Biochemist: The target is a dehydrogenase from Pseudomonadaceae: MLITSMEQAQSLLHQMRALLVAVTEAEQIPQESHQYFLERFDELLQDPSERHSGQEIVGQMFMRYPQIAHLIPRELLWFFGGDCLHFMPDAEIERFQNLEDQSIRCGIKRMK

The starting antibody Fv, numbered sequentially along each chain, is: VH: QVQLQESGAEVMKPGASVKISCKATGYISKTDYMEWVKQRPGHGLEWIGEILPRYGSTYYNEKFKGKATFTADTSSNTAYMQLSSLTSEDSAVYYCARRNRYHDYWGQGTTLTVSS VL: DIELTQSPATLSVTPGDSVSLSCRASQSIFIVLHWYQQKSHESPRLLIKYASRLESGIPSRFSGSGSGTDFTLSINSVETEDFGMYFCQQILSLPLTFGGGTKLEIK

Predicted starting complex, target first:
């Protein structure tokens, strides 16, 4: 649902990284061509609160690897915010906004 | 070339704790995870969790939270798994494995027997 | 958790037969699935990575296919050294999970 802990963020970032590796294996992309993305992911895994880094990596993944874009966790798009929201349908944005509003009303604070 | 060497077989009594080691030799990337897997006859392979030794960050399968604890000593390239409050359900072969997008290495397995 | 269901549980064949082993995921895992062989008293051995990539040193009679939820390991002309257990593993979502295995045995 909402990302409320570092462990949740790390788990979902693991999924994004696994998708990146898998698509480069499927397309036989040379290691040097995707090394930059892997290094950026490893840095982000150590500090998921770097929202600008997350927004940049997600944007580049959507542009370069559209075949896995629909598999990128929506919770991460909401968590990073900013330009990531452009990849979400209005219905999903509304759903996450309602979840966040309900969380604040119940006194549950979102991580970061 | 990487090799993973696990500590030897253990025979333990219920309620005790045990610490299994996994020493890696050869080149190890700072982003290589050490994973732990349990195998019992009739129960297949179960992923216990992982540790990223450089940072000490861990992720545990919910089934093993409170049972397993991972640590690592980067100076000796050794990862450890401690199992606490042993029961007969903990009798199994335990593997360490190094996850890398280009390589897959497994230890030889550590047999743990918990008997009264 | 993502559940992997392997079938059949046991497959009895004669050397020279060609066989297919199934692994089905409870939800889409794209191609993020590995196949392992395990012989008695040995550690698992990686055969196929990312559904279809043959690991270095694995004989070409092994092949993998599938995407999403349905995956197949194929062995063309089984040899005597191929008997043992075969497991699939998904590596997309934590916790990582294994299938229950298929035992390939001599008829």
């Amino acid at each position: 649902m909402l990302i409320t802990s570092m462990e949740q963020a790390q788990s979902l970032l693991h999924q994004m990284r696994a998708l990146l590796v898998a698509v480069t294996e499927a397309e036989q992309i040379p290691q040097e061509s995707h090394q930059y993305f892997l290094e950026r992911f490893d840095e982000l895994l150590q500090d998921p609160s770097e929202r600008h880094s997350g927004q940049e990596i997600v944007g580049q993944m959507f542009m370069r690897y559209p075949q896995i874009a629909h598999l990128i966790p929506r919770e991460l798009l909401w968590f990073f915010g900013g330009d990531c929201l452009h990849f979400m349908p209005d219905a999903e944005i509304e759903r996450f906004q309602n979840l966040e509003d309900q969380s604040i009303r119940c006194g549950i604070k979102r991580m970061k | 070339q990487v090799q993973l060497q696990e500590s030897g077989a253990e025979v333990m009594k219920p309620g005790a704790s045990v610490k299994i080691s996994c020493k890696a030799t050869g080149y190890i990337s700072k982003t290589d995870y050490m994973e732990w897997v349990k195998q019992r006859p009739g129960h297949g392979l179960e992923w216990i969790g992982e540790i990223l030794p450089r940072y000490g960050s861990t992720y545990y399968n919910e089934k093993f939270k409170g049972k397993a604890t991972f640590t690592a000593d980067t100076s000796s390239n050794t990862a450890y798994m401690q199992l606490s409050s042993l029961t007969s359900e903990d009798s199994a072969v335990y593997y360490c494995a190094r996850r890398n997008r280009y390589h897959d290495y497994w230890g030889q397995g550590t047999t743990l027997t918990v008997s009264s | 958790d993502i559940e992997l269901t392997q079938s059949p549980a046991t497959l009895s064949v004669t050397p020279g037969d060609s066989v297919s082993l199934s692994c089905r995921a409870s939800q889409s895992i794209f191609i993020v699935l590995h196949w392992y062989q395990q012989k008695s008293h040995e550690s698992p051995r990686l055969l196929i990575k990312y559904a279809s990539r043959l690991e270095s040193g694995i004989p070409s009679r092994f092949s993998g296919s599938g995407s999403g939820t349905d995956f197949t390991l194929s062995i063309n002309s089984v040899e005597t050294e191929d008997f043992g257990m075969y497991f699939c593993q998904q590596i997309l979502s934590l916790p990582l999970t294994f299938g229950g295995g298929t035992k390939l045995e001599i008829k």

Structural biologist: The structures and binding effects here, however plausible, are computed rather than measured.

Biochemist: The first step combines VH Y55→D in CDR-H2, VL I31→V in CDR-L1 and VL L92→F in CDR-L3. The old residues touch target Q46, A22, and Q15 plus L19, respectively. Keep, cut, or indifferent?

Structural biologist: Cut; predicted binding worsens sharply. No reliable pose emerges, and the three replacements can't be judged separately.

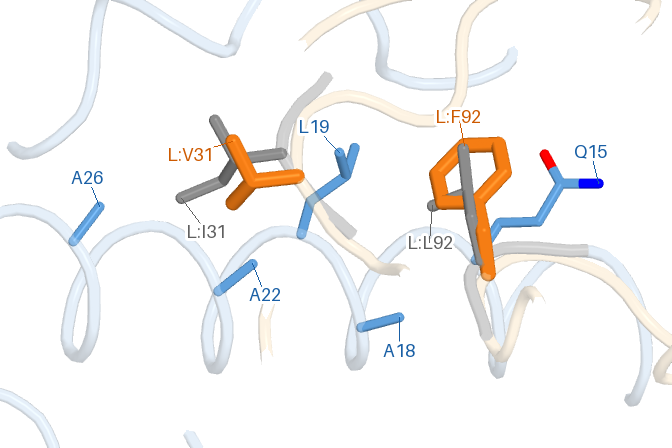
VL L92→F and I31→V near target Q15, L19 and A22, with old side chains gray, new ones orange and target residues blue. Each close-up shows one of several predicted models, with close polar atoms joined by dashes; only those that persist from model to model count as bonds in the text.

Biochemist: VL I91 in CDR-L3 hydrogen-bonds through its backbone to target H14. Does I91→S damage the interface?

Structural biologist: No, predicted binding benefits, and this becomes the current lead. The serine only grazes target A18, while VH L52 gains target D42 and VH Y59 loses target E7. A smaller side chain may let the Fv settle differently, but the contacts offer no clear explanation.

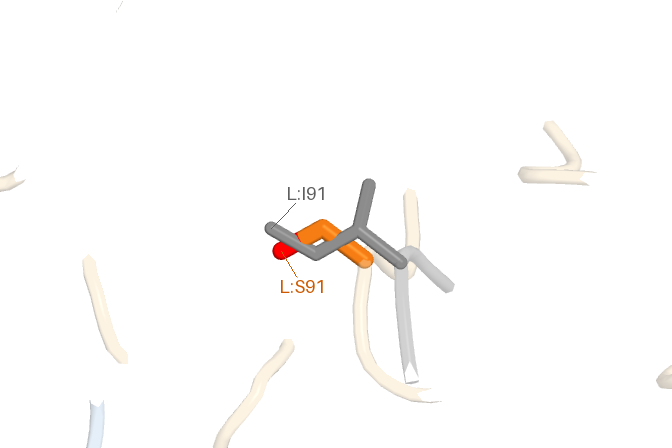
VL I91→S, with no target residue close enough to draw.

Biochemist: VL L94, in the same loop, rests against target H14. Does L94→Q gain or lose affinity?

Structural biologist: Neither; predicted affinity is about the same, so leucine stays. Glutamine also rests against H14, suggesting that this contact tolerates a polar partner. VH T31 picks up target E39, and VH R101 loses target V21.

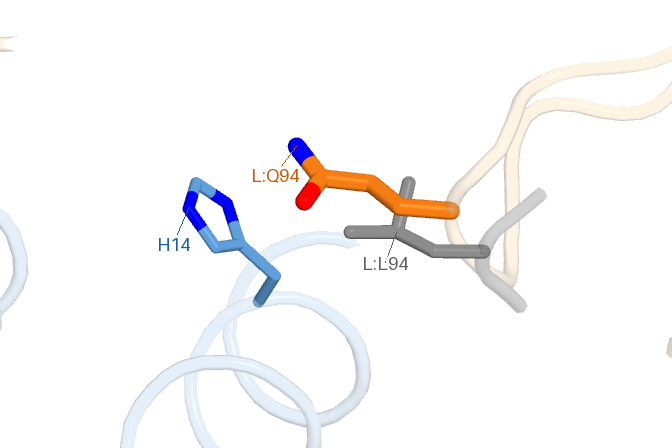
VL L94→Q beside target H14.

Biochemist: VH K30 in CDR-H1 forms a salt bridge with target E39. Is K30→W a good or bad idea?

Structural biologist: Bad idea; computed binding drops, so lysine stays. Tryptophan finds no stable contact, though VH Y59 reaches target Q10 and VL I31 reaches target A26. Giving up the charge pair with nothing to replace it may be the cost.

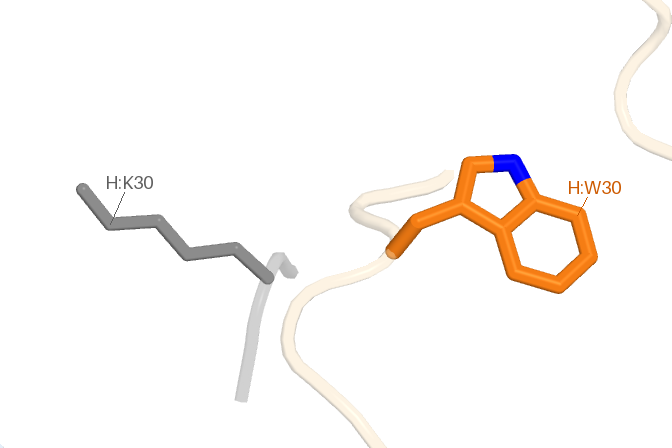
VH K30→W, with the old binder laid onto the new pose and no target residue near enough to draw.

Biochemist: Framework residue VL K49 just brushes target E25. What's your call on K49→Y?

Structural biologist: Cut; modelled binding worsens. Tyrosine brushes E25 too, and VH R101 loses target V21. Even without close contact, lysine's positive charge probably suits that glutamate better than a neutral ring.

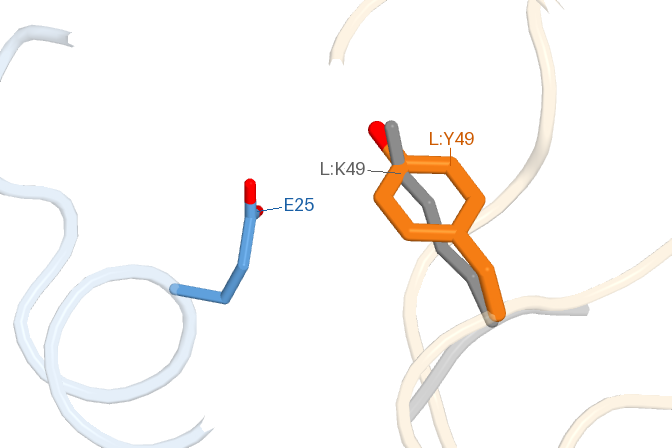
VL K49→Y beside target E25.

Biochemist: Next come VH E50→D and Y59→K in CDR-H2, with VL V32→T in CDR-L1. VH E50 hydrogen-bonds to target H14, VH Y59 skims target Q10 and L45, and VL V32 skims target A22. Does the interface suffer?

Structural biologist: Yes, badly, by the prediction, and the lead stands. There is no dependable pose. The shorter aspartate might not reach H14, but any of the three could be responsible.

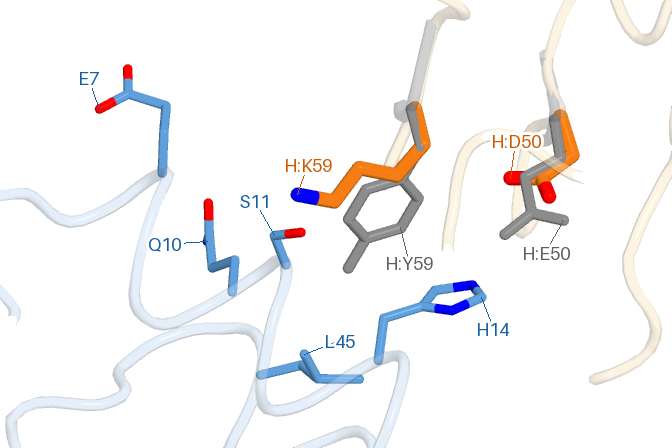
VH Y59→K and E50→D laid onto the earlier pose, near target E7, Q10, H14 and L45.

Biochemist: VL L92 lies against target Q15 and L19. Does L92→Q alone gain or lose affinity against the current lead?

Structural biologist: It loses a great deal of predicted affinity and is dropped. The variant can't be placed with confidence. Leucine against leucine buries nonpolar surface on this target helix, and a polar amide is probably a poor substitute.

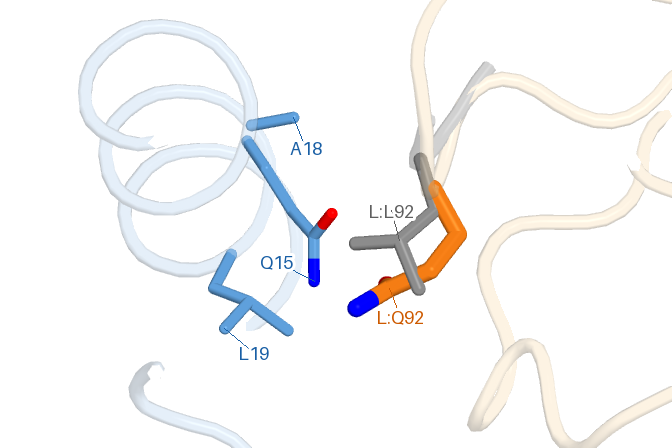
VL L92→Q laid onto the earlier pose, beside target Q15, A18 and L19.

Biochemist: How about VL L92→D at that same contact with target Q15 and L19: good idea or bad?

Structural biologist: Bad; expected binding falls steeply, with no convincing pose, so leucine remains. Aspartate is short and charged, and stripping away its water beside target L19 would probably be costly.

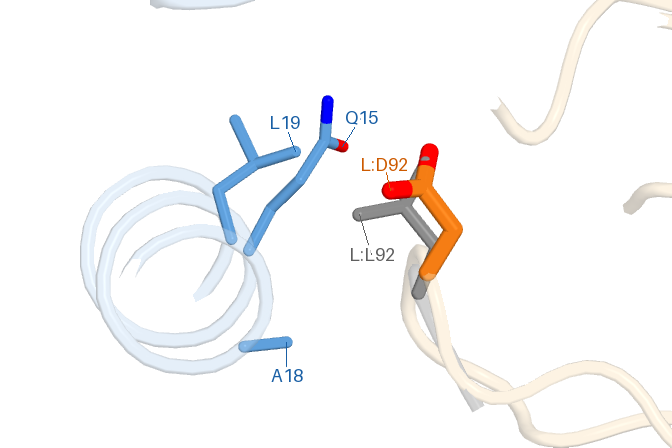
VL L92→D laid onto the earlier pose, beside target Q15, A18 and L19.

Biochemist: And VL L92→R, putting a long, positive side chain against target Q15 and L19? Keep, cut, or indifferent?

Structural biologist: Cut; predicted binding is far weaker, and the pose is again uncertain. With both charges faring poorly, the likely issue is polarity itself, along with the loss of leucine's shape.

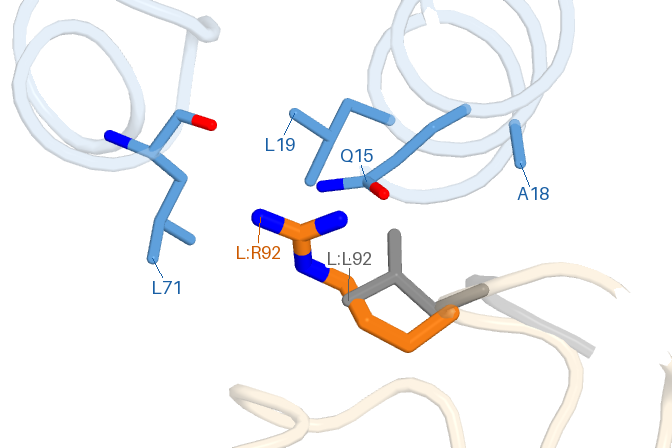
VL L92→R laid onto the earlier pose, near target Q15, L19 and L71.

Biochemist: VL L96 in CDR-L3 has no lasting target contact. Would L96→V harm the interface?

Structural biologist: No, predicted binding holds, and the lead is unchanged. Valine makes no lasting contact either, which probably explains the tolerance. Elsewhere, VH Y55 gains target E43, VH Y59 gains target S11, and VH R101 loses target V21.

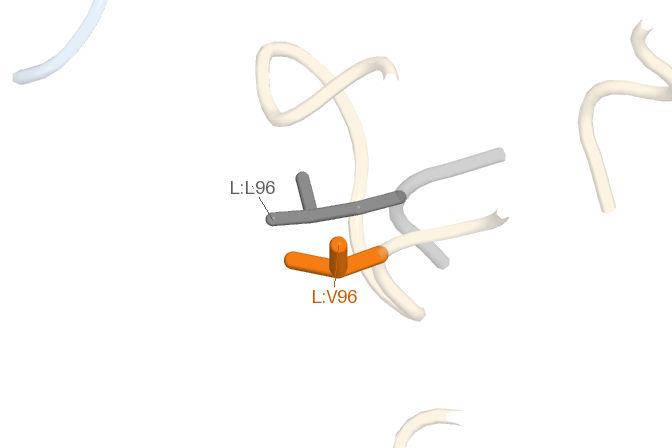
VL L96→V, with no target residue within drawing distance.

Biochemist: Back at VL L92, which touches target Q15 and L19, does L92→T gain or lose affinity?

Structural biologist: It loses heavily in the prediction, so it isn't kept. No trustworthy pose appears. Threonine has a methyl group, but is probably too short and polar to cover L19 as leucine does.

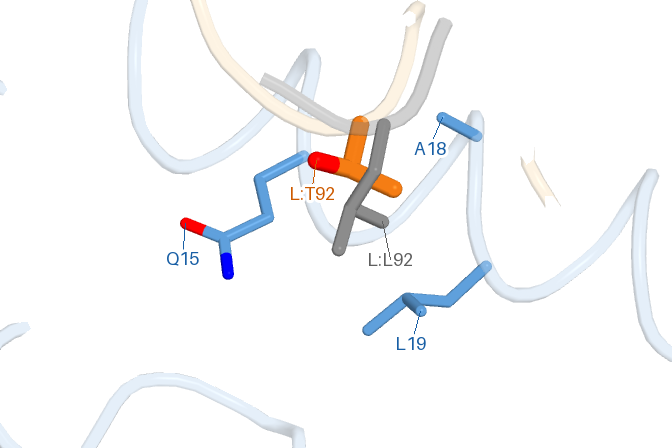
VL L92→T beside target Q15, A18 and L19.

Biochemist: Now VH T31→P, VH Y55→R and VL L92→Q together. VH T31 in CDR-H1 hydrogen-bonds to target Q35 and, through its backbone, target R17, and touches target L38. VH Y55 lies on target D42 and Q46, and VL L92 on target Q15 and L19. Good idea or bad?

Structural biologist: Bad; modelled binding plunges, the pose is unresolved, and the set is discarded. VL L92→Q does that alone, so we learn little about the VH replacements.

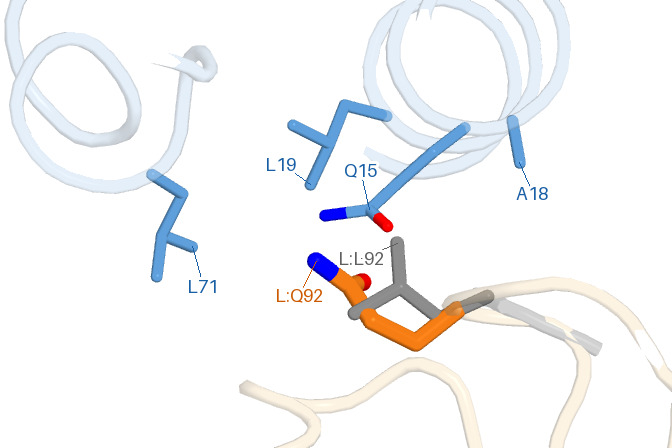
VL L92→Q from this combination, laid onto the earlier pose near target Q15, L19 and L71.

Biochemist: What's your call on VH K30→A, VH Y33→Q and VL L92→S? VH K30 pairs with target E39, VH Y33 in CDR-H1 lightly touches target H14, R17, D42 and L45, and VL L92 meets target Q15 and L19.

Structural biologist: Cut; predicted binding is much worse, without a credible pose. Serine fits the pattern of polar residues at VL 92, though this step doesn't isolate it.

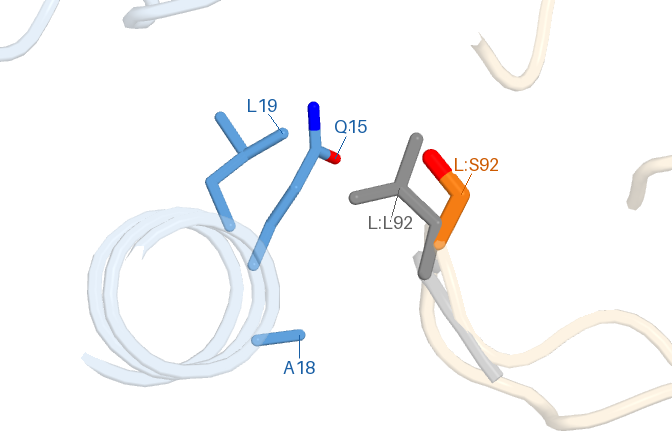
VL L92→S laid onto the earlier pose, beside target Q15, A18 and L19.

Biochemist: VH R99 in CDR-H3 makes no consistent target contact. Does R99→Y damage the interface?

Structural biologist: No, binding is predicted to benefit, making this the current lead. Tyrosine has no consistent contact either. VH T31 gains target E39 and VH Y33 gains target D42, while VH Y102 loses target Q31. The effect seems indirect, perhaps through the support of neighboring loops.

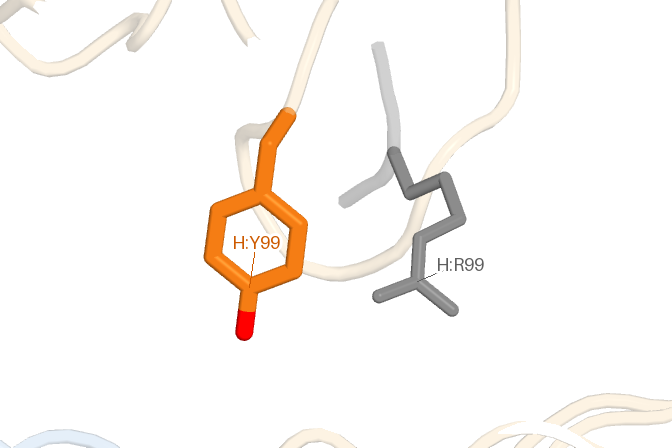
VH R99→Y, with no target residue near enough to show.

Biochemist: Take VH T31→W, VH Y55→R and, in CDR-L2, VL R53→K. VH T31 hydrogen-bonds to target Q35 and touches target L38 and E39. VH Y55 covers target D42, E43 and Q46. VL R53 touches target Q28 and holds target E25 by a salt bridge and a hydrogen bond to its backbone. Is affinity gained or lost?

Structural biologist: Much predicted affinity is lost, so the lead stands. The tryptophan touches target E39 and D42 but loses the Q35 bond, the arginine retains only Q46, and the lysine only the bond to E25's backbone. VH Y33 and L52 also lose target D42. Contacts thin out on both chains, so the cost may be shared.

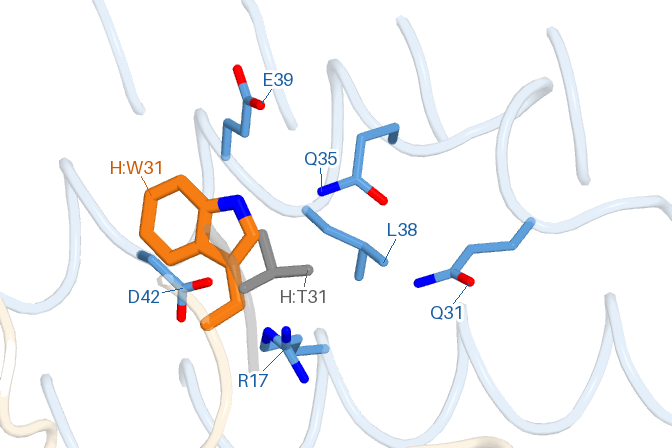
VH T31→W among target Q35, L38, E39 and D42.

Biochemist: VH R101 in CDR-H3 touches target V21 and Q31 and forms a salt bridge with target E25. Is R101→K a good or bad idea?

Structural biologist: Neither, really; computed binding holds steady, and arginine stays. Lysine only grazes E25 and Q31, while VL F30 gains target V23. Arginine's particular contacts seem dispensable, perhaps because the charge is preserved.

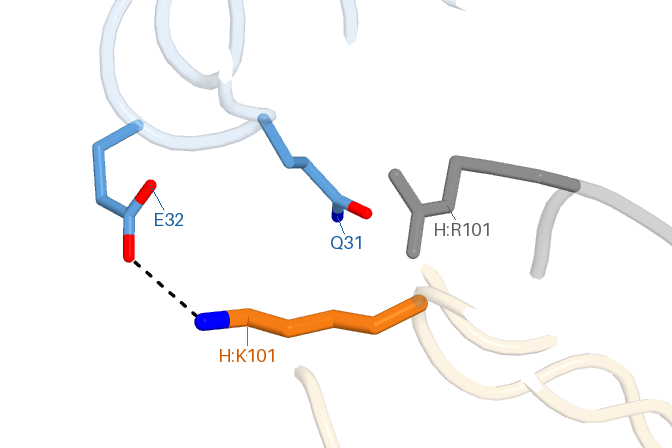
VH R101→K near target Q31 and E32, with the old binder laid onto the new pose.

Biochemist: Consider VH K30→P, VH Y33→R and, in CDR-L2, VL Y50→M. VH K30 now only skims target E39, VH Y33 touches and hydrogen-bonds to target D42, and VL Y50 covers target V21, A22 and E25. Keep, cut, or indifferent?

Structural biologist: Keep; predicted binding improves, and all three enter the lead. The proline brushes target Q35, E39 and D42. The arginine forms a salt bridge with D42, despite the like charge of nearby target R17, and the methionine preserves tyrosine's contacts. VH R54 now pairs with target E39, and VL K49 with target E25. Better charge pairing is a plausible reason, but no single replacement can take the credit.

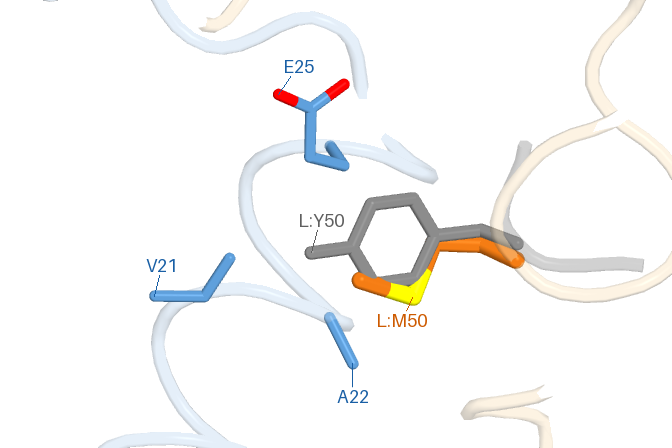
VL Y50→M against target V21, A22 and E25.

Biochemist: Which design comes out best overall?

Structural biologist: That one, carrying VH K30→P, Y33→R and R99→Y with VL Y50→M and I91→S. Its predicted binding is far better than the starting design's, and its interface is modelled with confidence.

Its sequence is: VH: QVQLQESGAEVMKPGASVKISCKATGYISPTDRMEWVKQRPGHGLEWIGEILPRYGSTYYNEKFKGKATFTADTSSNTAYMQLSSLTSEDSAVYYCARYNRYHDYWGQGTTLTVSS VL: DIELTQSPATLSVTPGDSVSLSCRASQSIFIVLHWYQQKSHESPRLLIKMASRLESGIPSRFSGSGSGTDFTLSINSVETEDFGMYFCQQSLSLPLTFGGGTKLEIK

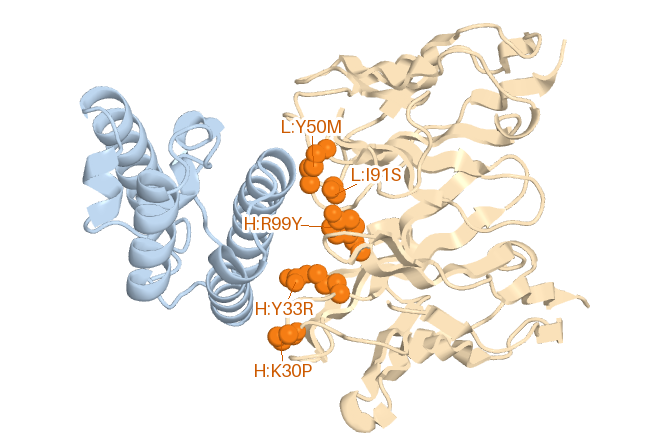
The final complex, with the target pale blue, the binder pale orange and side chains that differ from the start as orange spheres.

Biochemist: So what does this target want from a binder?

Structural biologist: The predictions favor nonpolar cover for the helix bearing target L19, V21 and A22. The clearest requirement is leucine at VL 92, against L19. VL F30, never varied, also covers L19, along with target A22, I68 and L71, while VL I31 and M50 extend that patch.

They also favor positive partners for the target's acids: VH R33 for D42, VH R54 for E39 and VL K49 for E25. Small hydroxyl side chains supply hydrogen bonds, VH S29 and T31 to target Q35 and VH S57 to target Q46, beside the ring of VH Y55. Serine at VL 91 and tyrosine at VH 99 seem to help indirectly, and VL 94, VL 96 and VH 101 each tolerate the replacement tried.

They argue against polar or charged residues at VL 92, tyrosine at VL 49 and tryptophan at VH 30. Replacing VH T31, E50 or Y55 also looks risky, though that evidence comes only from combinations.